A phenylalanine sits on a helix of the target, a dodecin domain-containing protein from Halobacteria, offering an aromatic ring beside strands of mixed acidic and hydrophobic residues. This is the site for a 77-residue minibinder.

Target sequence: MTVVKIIKVLGTSGESFDHAAQEAVHEASQTVEDIHGIEVEDQTATVEDGEIVEYKSTVEVAFPVKHGEE

Starting binder: DPNEGKRYELRVRTSEDKDGNFSVVIYDGDEVIASAYYKRSEVRKAFGYAMIPDVPFVLDGRENTLKNAILLRYINQ

This is the structural model for those sequences.
């Protein structure tokens, strides 16, 4: 009855990988309901002039796709 | 400063073994520049995922710290 859909979302942060992942999840939650889970696919950090300037977390977000709508 | 004008894209791999312990490896391309291993008790959980402690590393003679690398799982509702 219920199909679980996976979307890939990239989040960024100047603070940490977990904050970057939270940004991605937050964005996904704006458009989908009932997130079943997430899985981190990739984590990269940019270092410029010896300083970490950006964290990027790519996450797959799993959520149910309803029946009969759309 | 040996870091002046340099830019890196570091890739971080995290993994969990069957005992619940975690490995973190930091790559510059194919080169491992740092690795760390943590017991499950050293990992903080938030919002259904595991946050690895901050990982120190040295790049071109400069000390740095990666913040909160993650090993995430599906969150069941």
């Amino acid at each position: 009855m219920t199909v679980v859909k996976i979307i890939k979302v990239l989040g960024t942060s100047g603070e940490s990988f977990d904050h970057a992942a939270q940004e991605a999840v937050h964005e996904a939650s704006q458009t989908v309901e009932d997130i079943h889970g997430i899985e981190v696919e990739d984590q990269t950090a940019t270092v410029e002039d010896g300083e970490i300037v950006e964290y990027k977390s790519t996450v797959e977000v799993a959520f149910p796709v309803k029946h009969g709508e759309e | 400063d040996p870091n002046e004008g340099k830019r890196y894209e570091l890739r971080v791999r995290t993994s969990e073994d069957k005992d619940g312990n975690f490995s973190v490896v930091i790559y510059d391309g194919d080169e491992v520049i740092a690795s760390a291993y943590y017991k499950r008790s050293e990992v903080r959980k938030a919002f259904g995922y595991a946050m690895i402690p901050d990982v120190p590393f040295v790049l071109d003679g400069r000390e740095n710290t990666l913040k909160n690398a993650i090993l995430l799982r599906y969150i069941n509702q």

All structures and binding outcomes here are computed, not measured.

At the start, the binder's first strand pairs with the target backbone at Gln43, Ala45 and Val47, while its C-terminal loop runs past target Phe17 and Asp18 toward Ile38. Each mutant is made from, and compared with, the current lead, meaning the best design so far.

## Position 70

What does Ile70→Arg do in the binder's C-terminal loop?

Result: Computed binding goes down. Isoleucine rests against target Phe17, Asp18 and Val40, and its backbone hydrogen-bonds to Gln43. Arginine forms a salt bridge with Asp18 but gives up the other partners. The charge pair appears to be poor compensation for that hydrophobic fit.

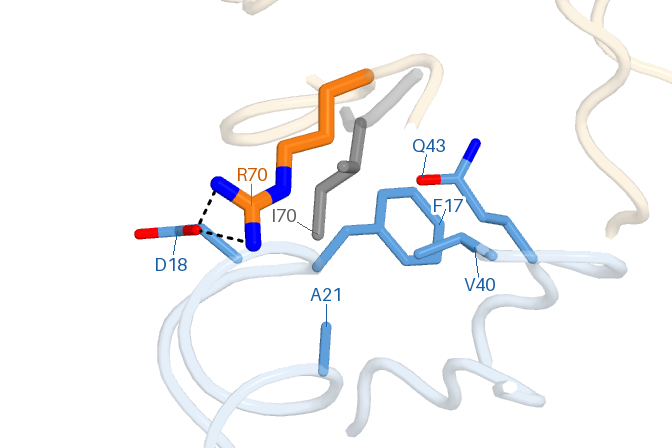
Ile70→Arg near target Phe17, Asp18, Val40 and Gln43, with the old side chain gray, the new one orange and target residues blue. Each close-up shows one of several predicted models, with close polar atoms joined by dashes; the text follows the consensus of the predictions, so the two can differ.

## Position 69

How does Ala69→Tyr fare, one residue earlier?

Result: The modelled interaction gets weaker. Alanine only grazes target Phe17 and Gln43. Tyrosine settles against target Asp18, which binder Asn68 and Ile70 stop touching, and Ile70 loses its hydrogen bond to Gln43. The large ring probably crowds its neighbours.

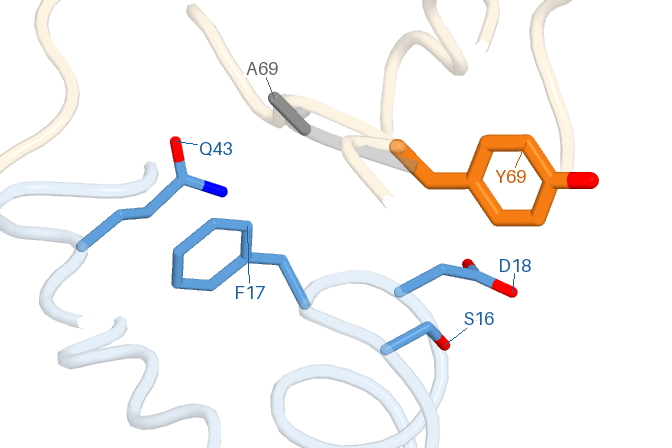
Ala69→Tyr with target Ser16, Phe17, Asp18 and Gln43.

## Position 57

What follows from Phe57→Ala in the binder's sixth strand?

Result: This mutant comes out behind in the prediction. The ring lies against target Ile52, whereas alanine makes no lasting contact. The binder shifts and its Leu59 leaves target Val47, suggesting that the ring helps seat it on this hydrophobic patch.

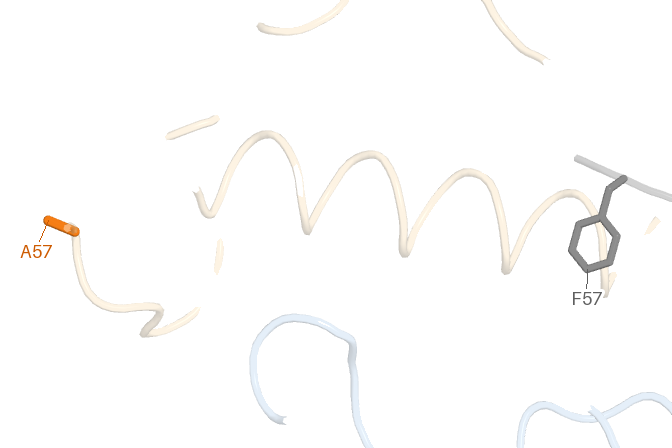
Phe57→Ala, with the old binder laid onto the new pose and no target residue near enough to draw.

## Position 62

What is the effect of Arg62→Tyr in the seventh strand?

Result: The modelled interface deteriorates. Arginine touches target Gly50 and forms a salt bridge with Glu51, and tyrosine does neither. The pose moves, separating binder Phe57 from target Ile52. A rigid ring may fit poorly beside this target loop.

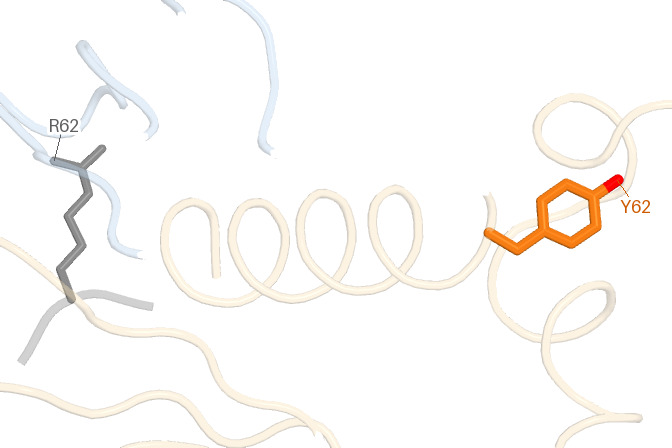
Arg62→Tyr, with the old binder overlaid on the new pose and no target residue within drawing range.

## Position 67

What happens when Lys67→Glu reverses a charge in the C-terminal loop?

Result: Computed binding goes down sharply. Lysine lies along target Ser16 and Tyr55, with its backbone hydrogen-bonded to Phe17 and Tyr55. Glutamate touches target Phe17 and Gln43 without those bonds, and the shifted binder loses its Phe57 and Leu59 contacts. Repulsion from the acidic target is a plausible cause.

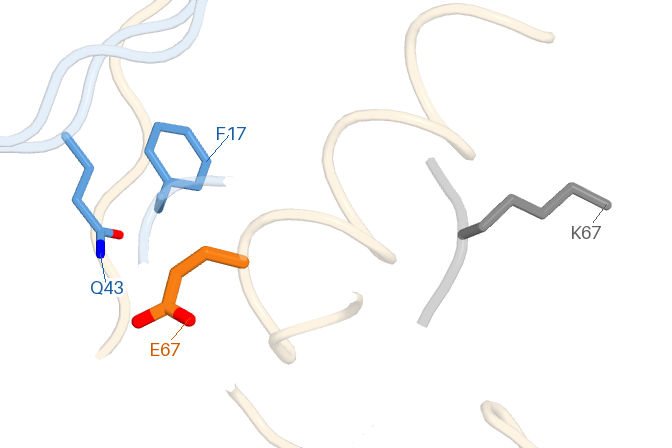
Lys67→Glu beside target Phe17 and Gln43, with the old binder laid onto the new pose.

## Position 69 again

How does Ala69→Val compare with the current lead?

Result: The modelled interface improves, and this mutant becomes the current lead. Valine presses against target Phe17, which alanine hardly reaches, and binder Tyr49 gains contact with target Val40. Given the tyrosine outcome, the space seems to suit a compact hydrophobic group.

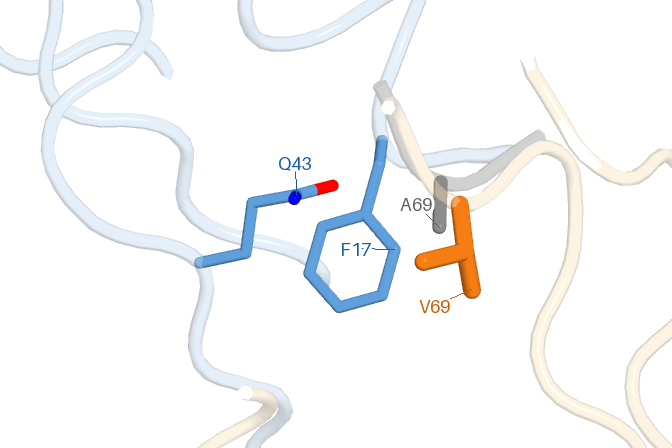
Ala69→Val with target Phe17 and Gln43.

## Positions 7 and 12

What does Arg7→Tyr + Val12→Gln do to the first strand?

Result: The pair is predicted to diminish binding greatly. Tyrosine touches target Thr46 and Glu48 but cannot keep arginine's salt bridge to Glu48. Glutamine retains valine's contacts and adds a hydrogen bond to target Gln43, yet puts a polar group beside Phe17. The pose shifts, and either edit could be responsible.

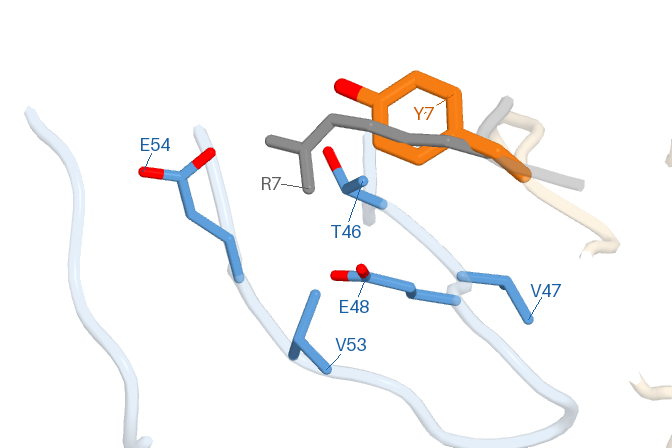
Arg7→Tyr near target Thr46, Val47 and Glu48.

## Position 9

What comes of trimming a first-strand side chain with Glu9→Ala?

Result: Computed binding stays about the same, so the edit is not kept. In the current lead, glutamate forms a salt bridge with target Lys56, while alanine merely brushes Ala45 and Thr46. That bridge apparently adds little, as is common where water competes for surface charges.

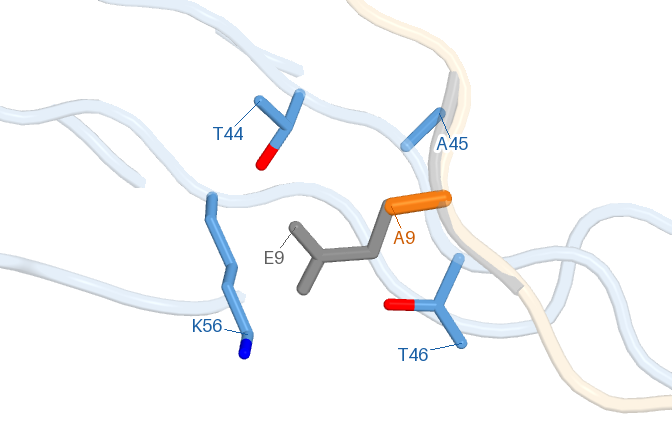
Glu9→Ala with target Thr44, Ala45, Thr46 and Lys56.

## Positions 53 and 64

How does Pro53→Ala + Asn64→Leu fare, in a loop and the seventh strand respectively?

Result: The mutant comes out ahead in the prediction, and both edits are carried forward. Position 53 has no stable target contact either way. Leucine, like asparagine, only skims target Gly50 and Ile52, though it also nears Val47.

Elsewhere, binder Asn68, Arg73 and Ile75 gain backbone hydrogen bonds with target Asp18, Val40 and Ile38 respectively, while binder Tyr49 and Met51 lose packing. The benefit may come from a better seated C-terminal loop, but it cannot be assigned to either edit alone.

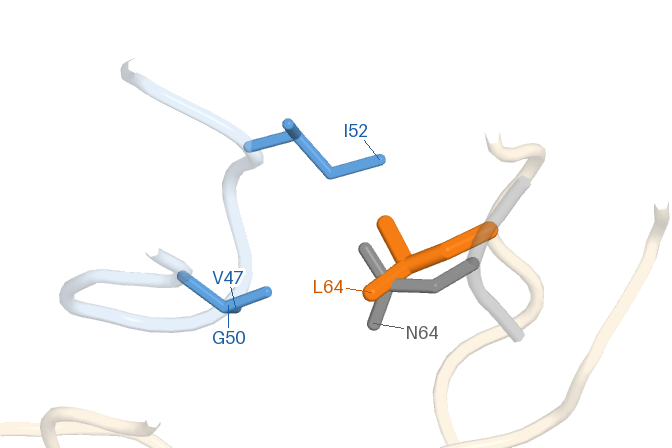
Asn64→Leu beside target Val47, Gly50 and Ile52.

## Position 75

What does moving a methyl branch with Ile75→Leu do near the binder's end?

Result: The modelled interaction is essentially unchanged, and isoleucine stays. Both residues nestle against target Ile38 and pair with its backbone, so either hydrophobic shape seems to serve.

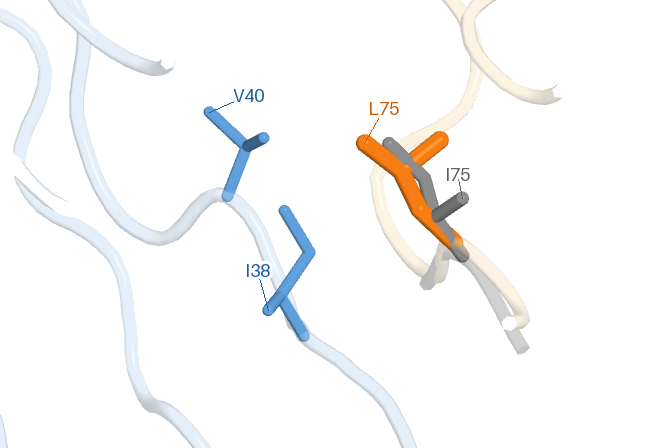
Ile75→Leu with target Ile38 and Val40.

## Position 47

What follows from Phe47→Ser in the fourth strand?

Result: The prediction puts this mutant about level with the current lead, which stands. Phenylalanine leans on Asp18 and Gln22 of the target helix, and serine has no steady partner. The ring may gain little from such polar neighbours.

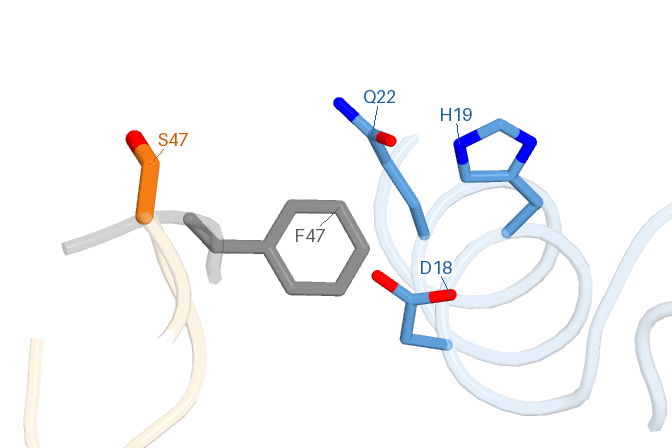
Phe47→Ser near target Asp18, His19 and Gln22.

## Positions 62 and 68

What happens when Arg62→Val + Asn68→Gly shortens side chains in the seventh strand and C-terminal loop?

Result: Computed binding holds roughly steady, and neither edit is kept. Valine loses arginine's hydrogen bond to target Gly50. Glycine gives up asparagine's side-chain contacts with target Ser16 and Asp18 but preserves the backbone bond to Asp18, which may be the part that matters.

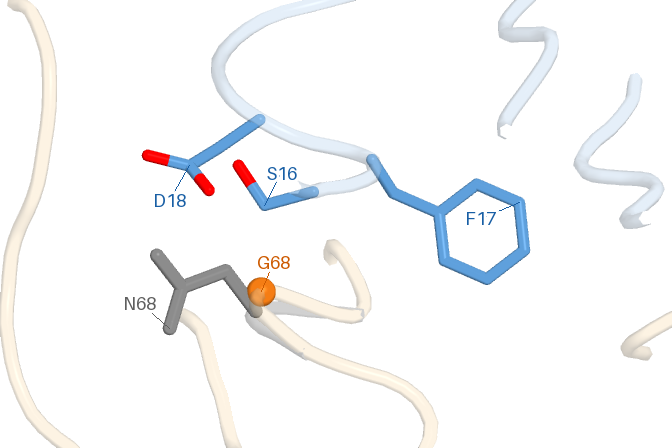
Asn68→Gly with target Ser16, Phe17 and Asp18.

## Position 76

How does Asn76→Ser affect the binder's tail?

Result: The modelled interface is neither better nor worse, so asparagine remains. Both small polar residues make only glancing contact with target His36 and Gly37. Binder Gln77 picks up target Ile35 without evident benefit.

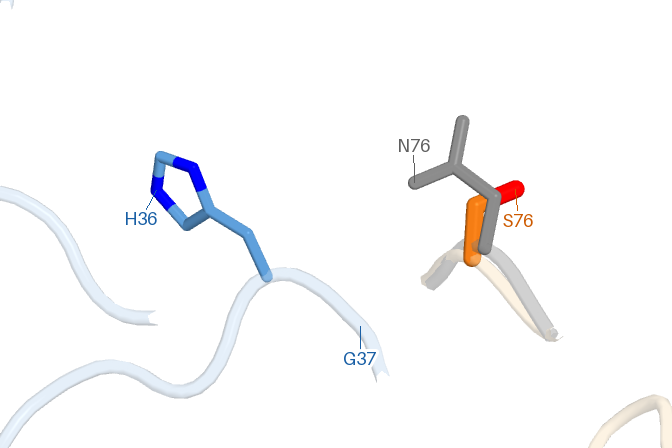
Asn76→Ser beside target His36 and Gly37.

## Position 62 again

What does Arg62→Lys, an exchange of positive side chains, do?

Result: Predicted binding hardly moves, and arginine stays. Lysine reproduces both the packing against target Gly50 and the hydrogen bond to its backbone, as might be expected of another long, flexible donor.

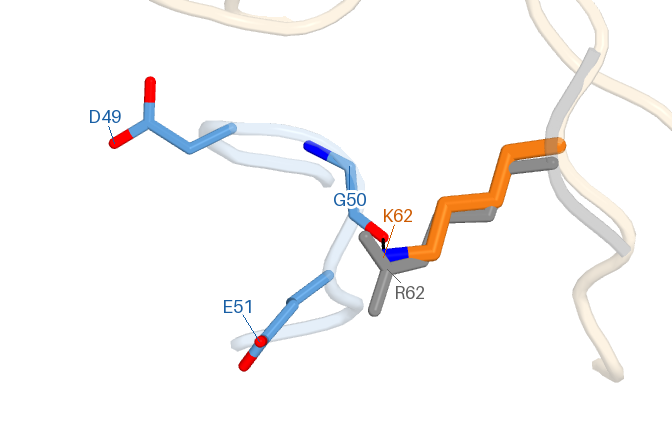
Arg62→Lys with target Asp49, Gly50 and Glu51.

## Position 8

How does the first strand respond to Tyr8→Asp?

Result: The mutant roughly ties in the prediction and is not adopted. Aspartate loses the ring's contact with target Val47 but maintains the backbone hydrogen bond to it. Strand pairing seems to count for more here than the side chain.

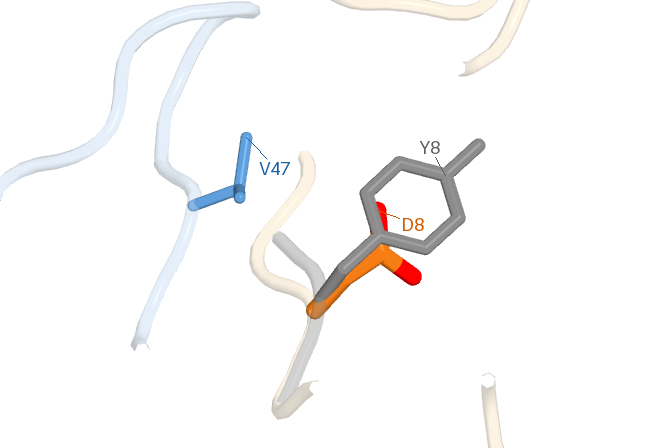
Tyr8→Asp next to target Val47.

## Position 9 again

What is the effect of the charge reversal Glu9→Arg?

Result: Computed binding is much the same, and glutamate remains. The hydrogen bond to target Thr46 and the salt bridge to Lys56 disappear, leaving arginine near that lysine's like charge. Together with the alanine mutant, this suggests a tolerant position.

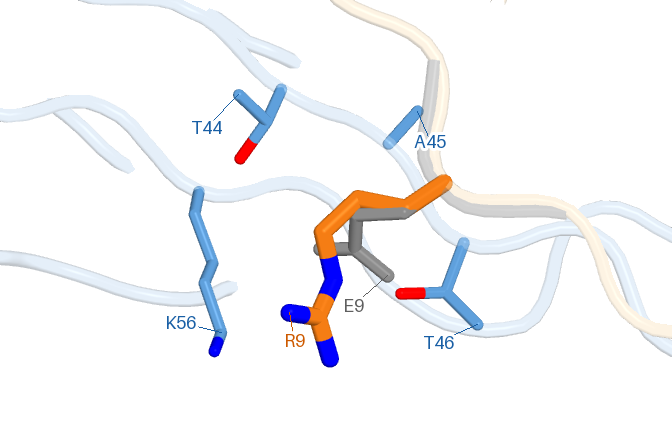
Glu9→Arg with target Thr44, Ala45, Thr46 and Lys56.

## Position 72

What does Leu72→Asn do by placing a polar group in the C-terminal loop?

Result: The edit is predicted to boost binding and joins the current lead. Both residues scarcely reach target Val40, so their own contacts do not explain the gain. The effect may be indirect, since binder Phe47, Arg73 and Ile75 gain packing against target Ala21, Glu39 and Val40 respectively.

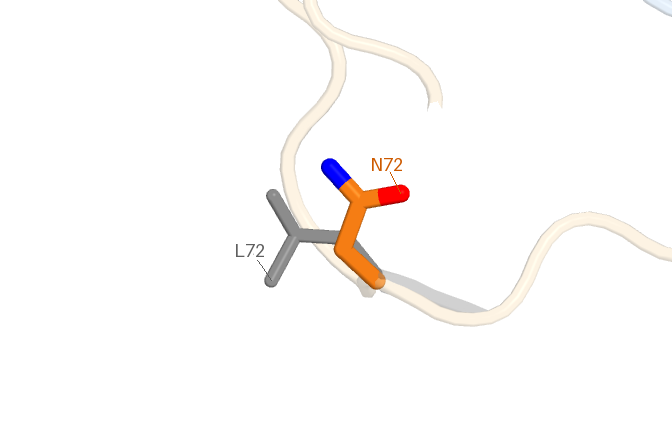
Leu72→Asn, with no target residue close enough to draw.

## Positions 7 and 64

How does Arg7→Asn + Leu64→Glu fare, in the first and seventh strands?

Result: The modelled interaction gets far weaker, and the binder can no longer be placed reliably. In the current lead, Arg7 forms a salt bridge with target Glu48 and Leu64 touches target Gly50. Removing a positive charge and adding a negative one plausibly disfavors this acidic region, though the edits' separate effects are unknown.

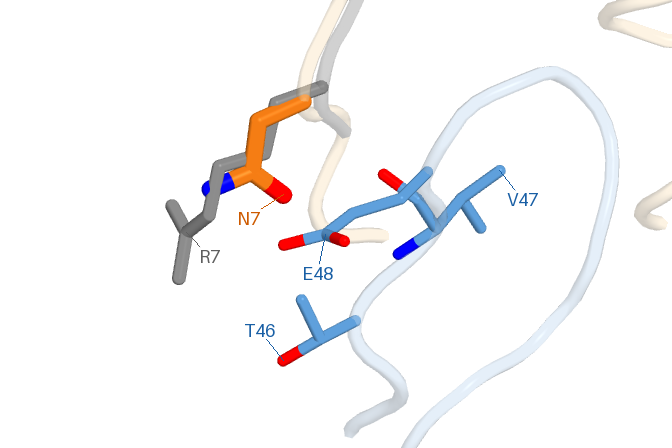
Arg7→Asn with target Thr46, Val47 and Glu48.

## Positions 46 and 73

What comes of Ala46→Ser + Arg73→Lys, in the fourth strand and C-terminal loop?

Result: Computed binding goes down. Serine swaps alanine's packing against target Asp18 for a hydrogen bond. Lysine still touches target Glu39 but lacks arginine's salt bridge to it and backbone bond to Val40. Binder Asn68 also loses its backbone bond to target Asp18. A loosened loop could explain the decline, but neither edit is tested alone.

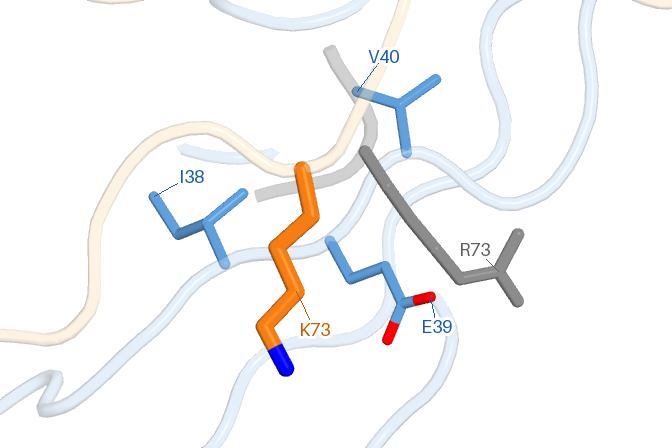
Arg73→Lys beside target Ile38, Glu39 and Val40.

## What the predictions favor

The best design carries Pro53→Ala + Asn64→Leu + Ala69→Val + Leu72→Asn. It comes out far ahead of the start in the prediction, with a confidently modelled interface.

Final binder: DPNEGKRYELRVRTSEDKDGNFSVVIYDGDEVIASAYYKRSEVRKAFGYAMIADVPFVLDGRELTLKNVILNRYINQ

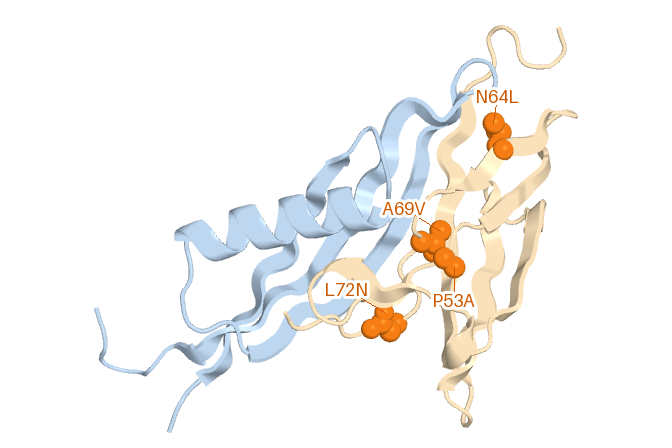
The final complex, with the target pale blue, the binder pale orange and side chains that differ from the start as orange spheres.

The predictions favor a binder that pairs with the target's backbone, using its first strand along target Gln43 to Val47 and its C-terminal loop at target Phe17, Asp18, Ile38 and Val40. Around target Phe17 and Val40 they prefer aliphatic side chains, valine at binder position 69 and isoleucine at 70. They also favor binder Phe57 against target Ile52, binder Lys67 beside target Ser16 and Tyr55, and asparagine over leucine at binder position 72. Support for binder Arg7 and Arg73 opposite target glutamates, and for hydrophobic Val12 and Leu64, is less certain because it comes from paired edits.

Binder positions 8, 9, 47, 68, 75 and 76 tolerate the replacements tried, and 62 accepts lysine or, in a paired edit, valine. The predictions argue against tyrosine at 62 or 69, arginine at 70, removing the ring at 57 and, above all, making the binder more negative at 67 or at 7 and 64 together.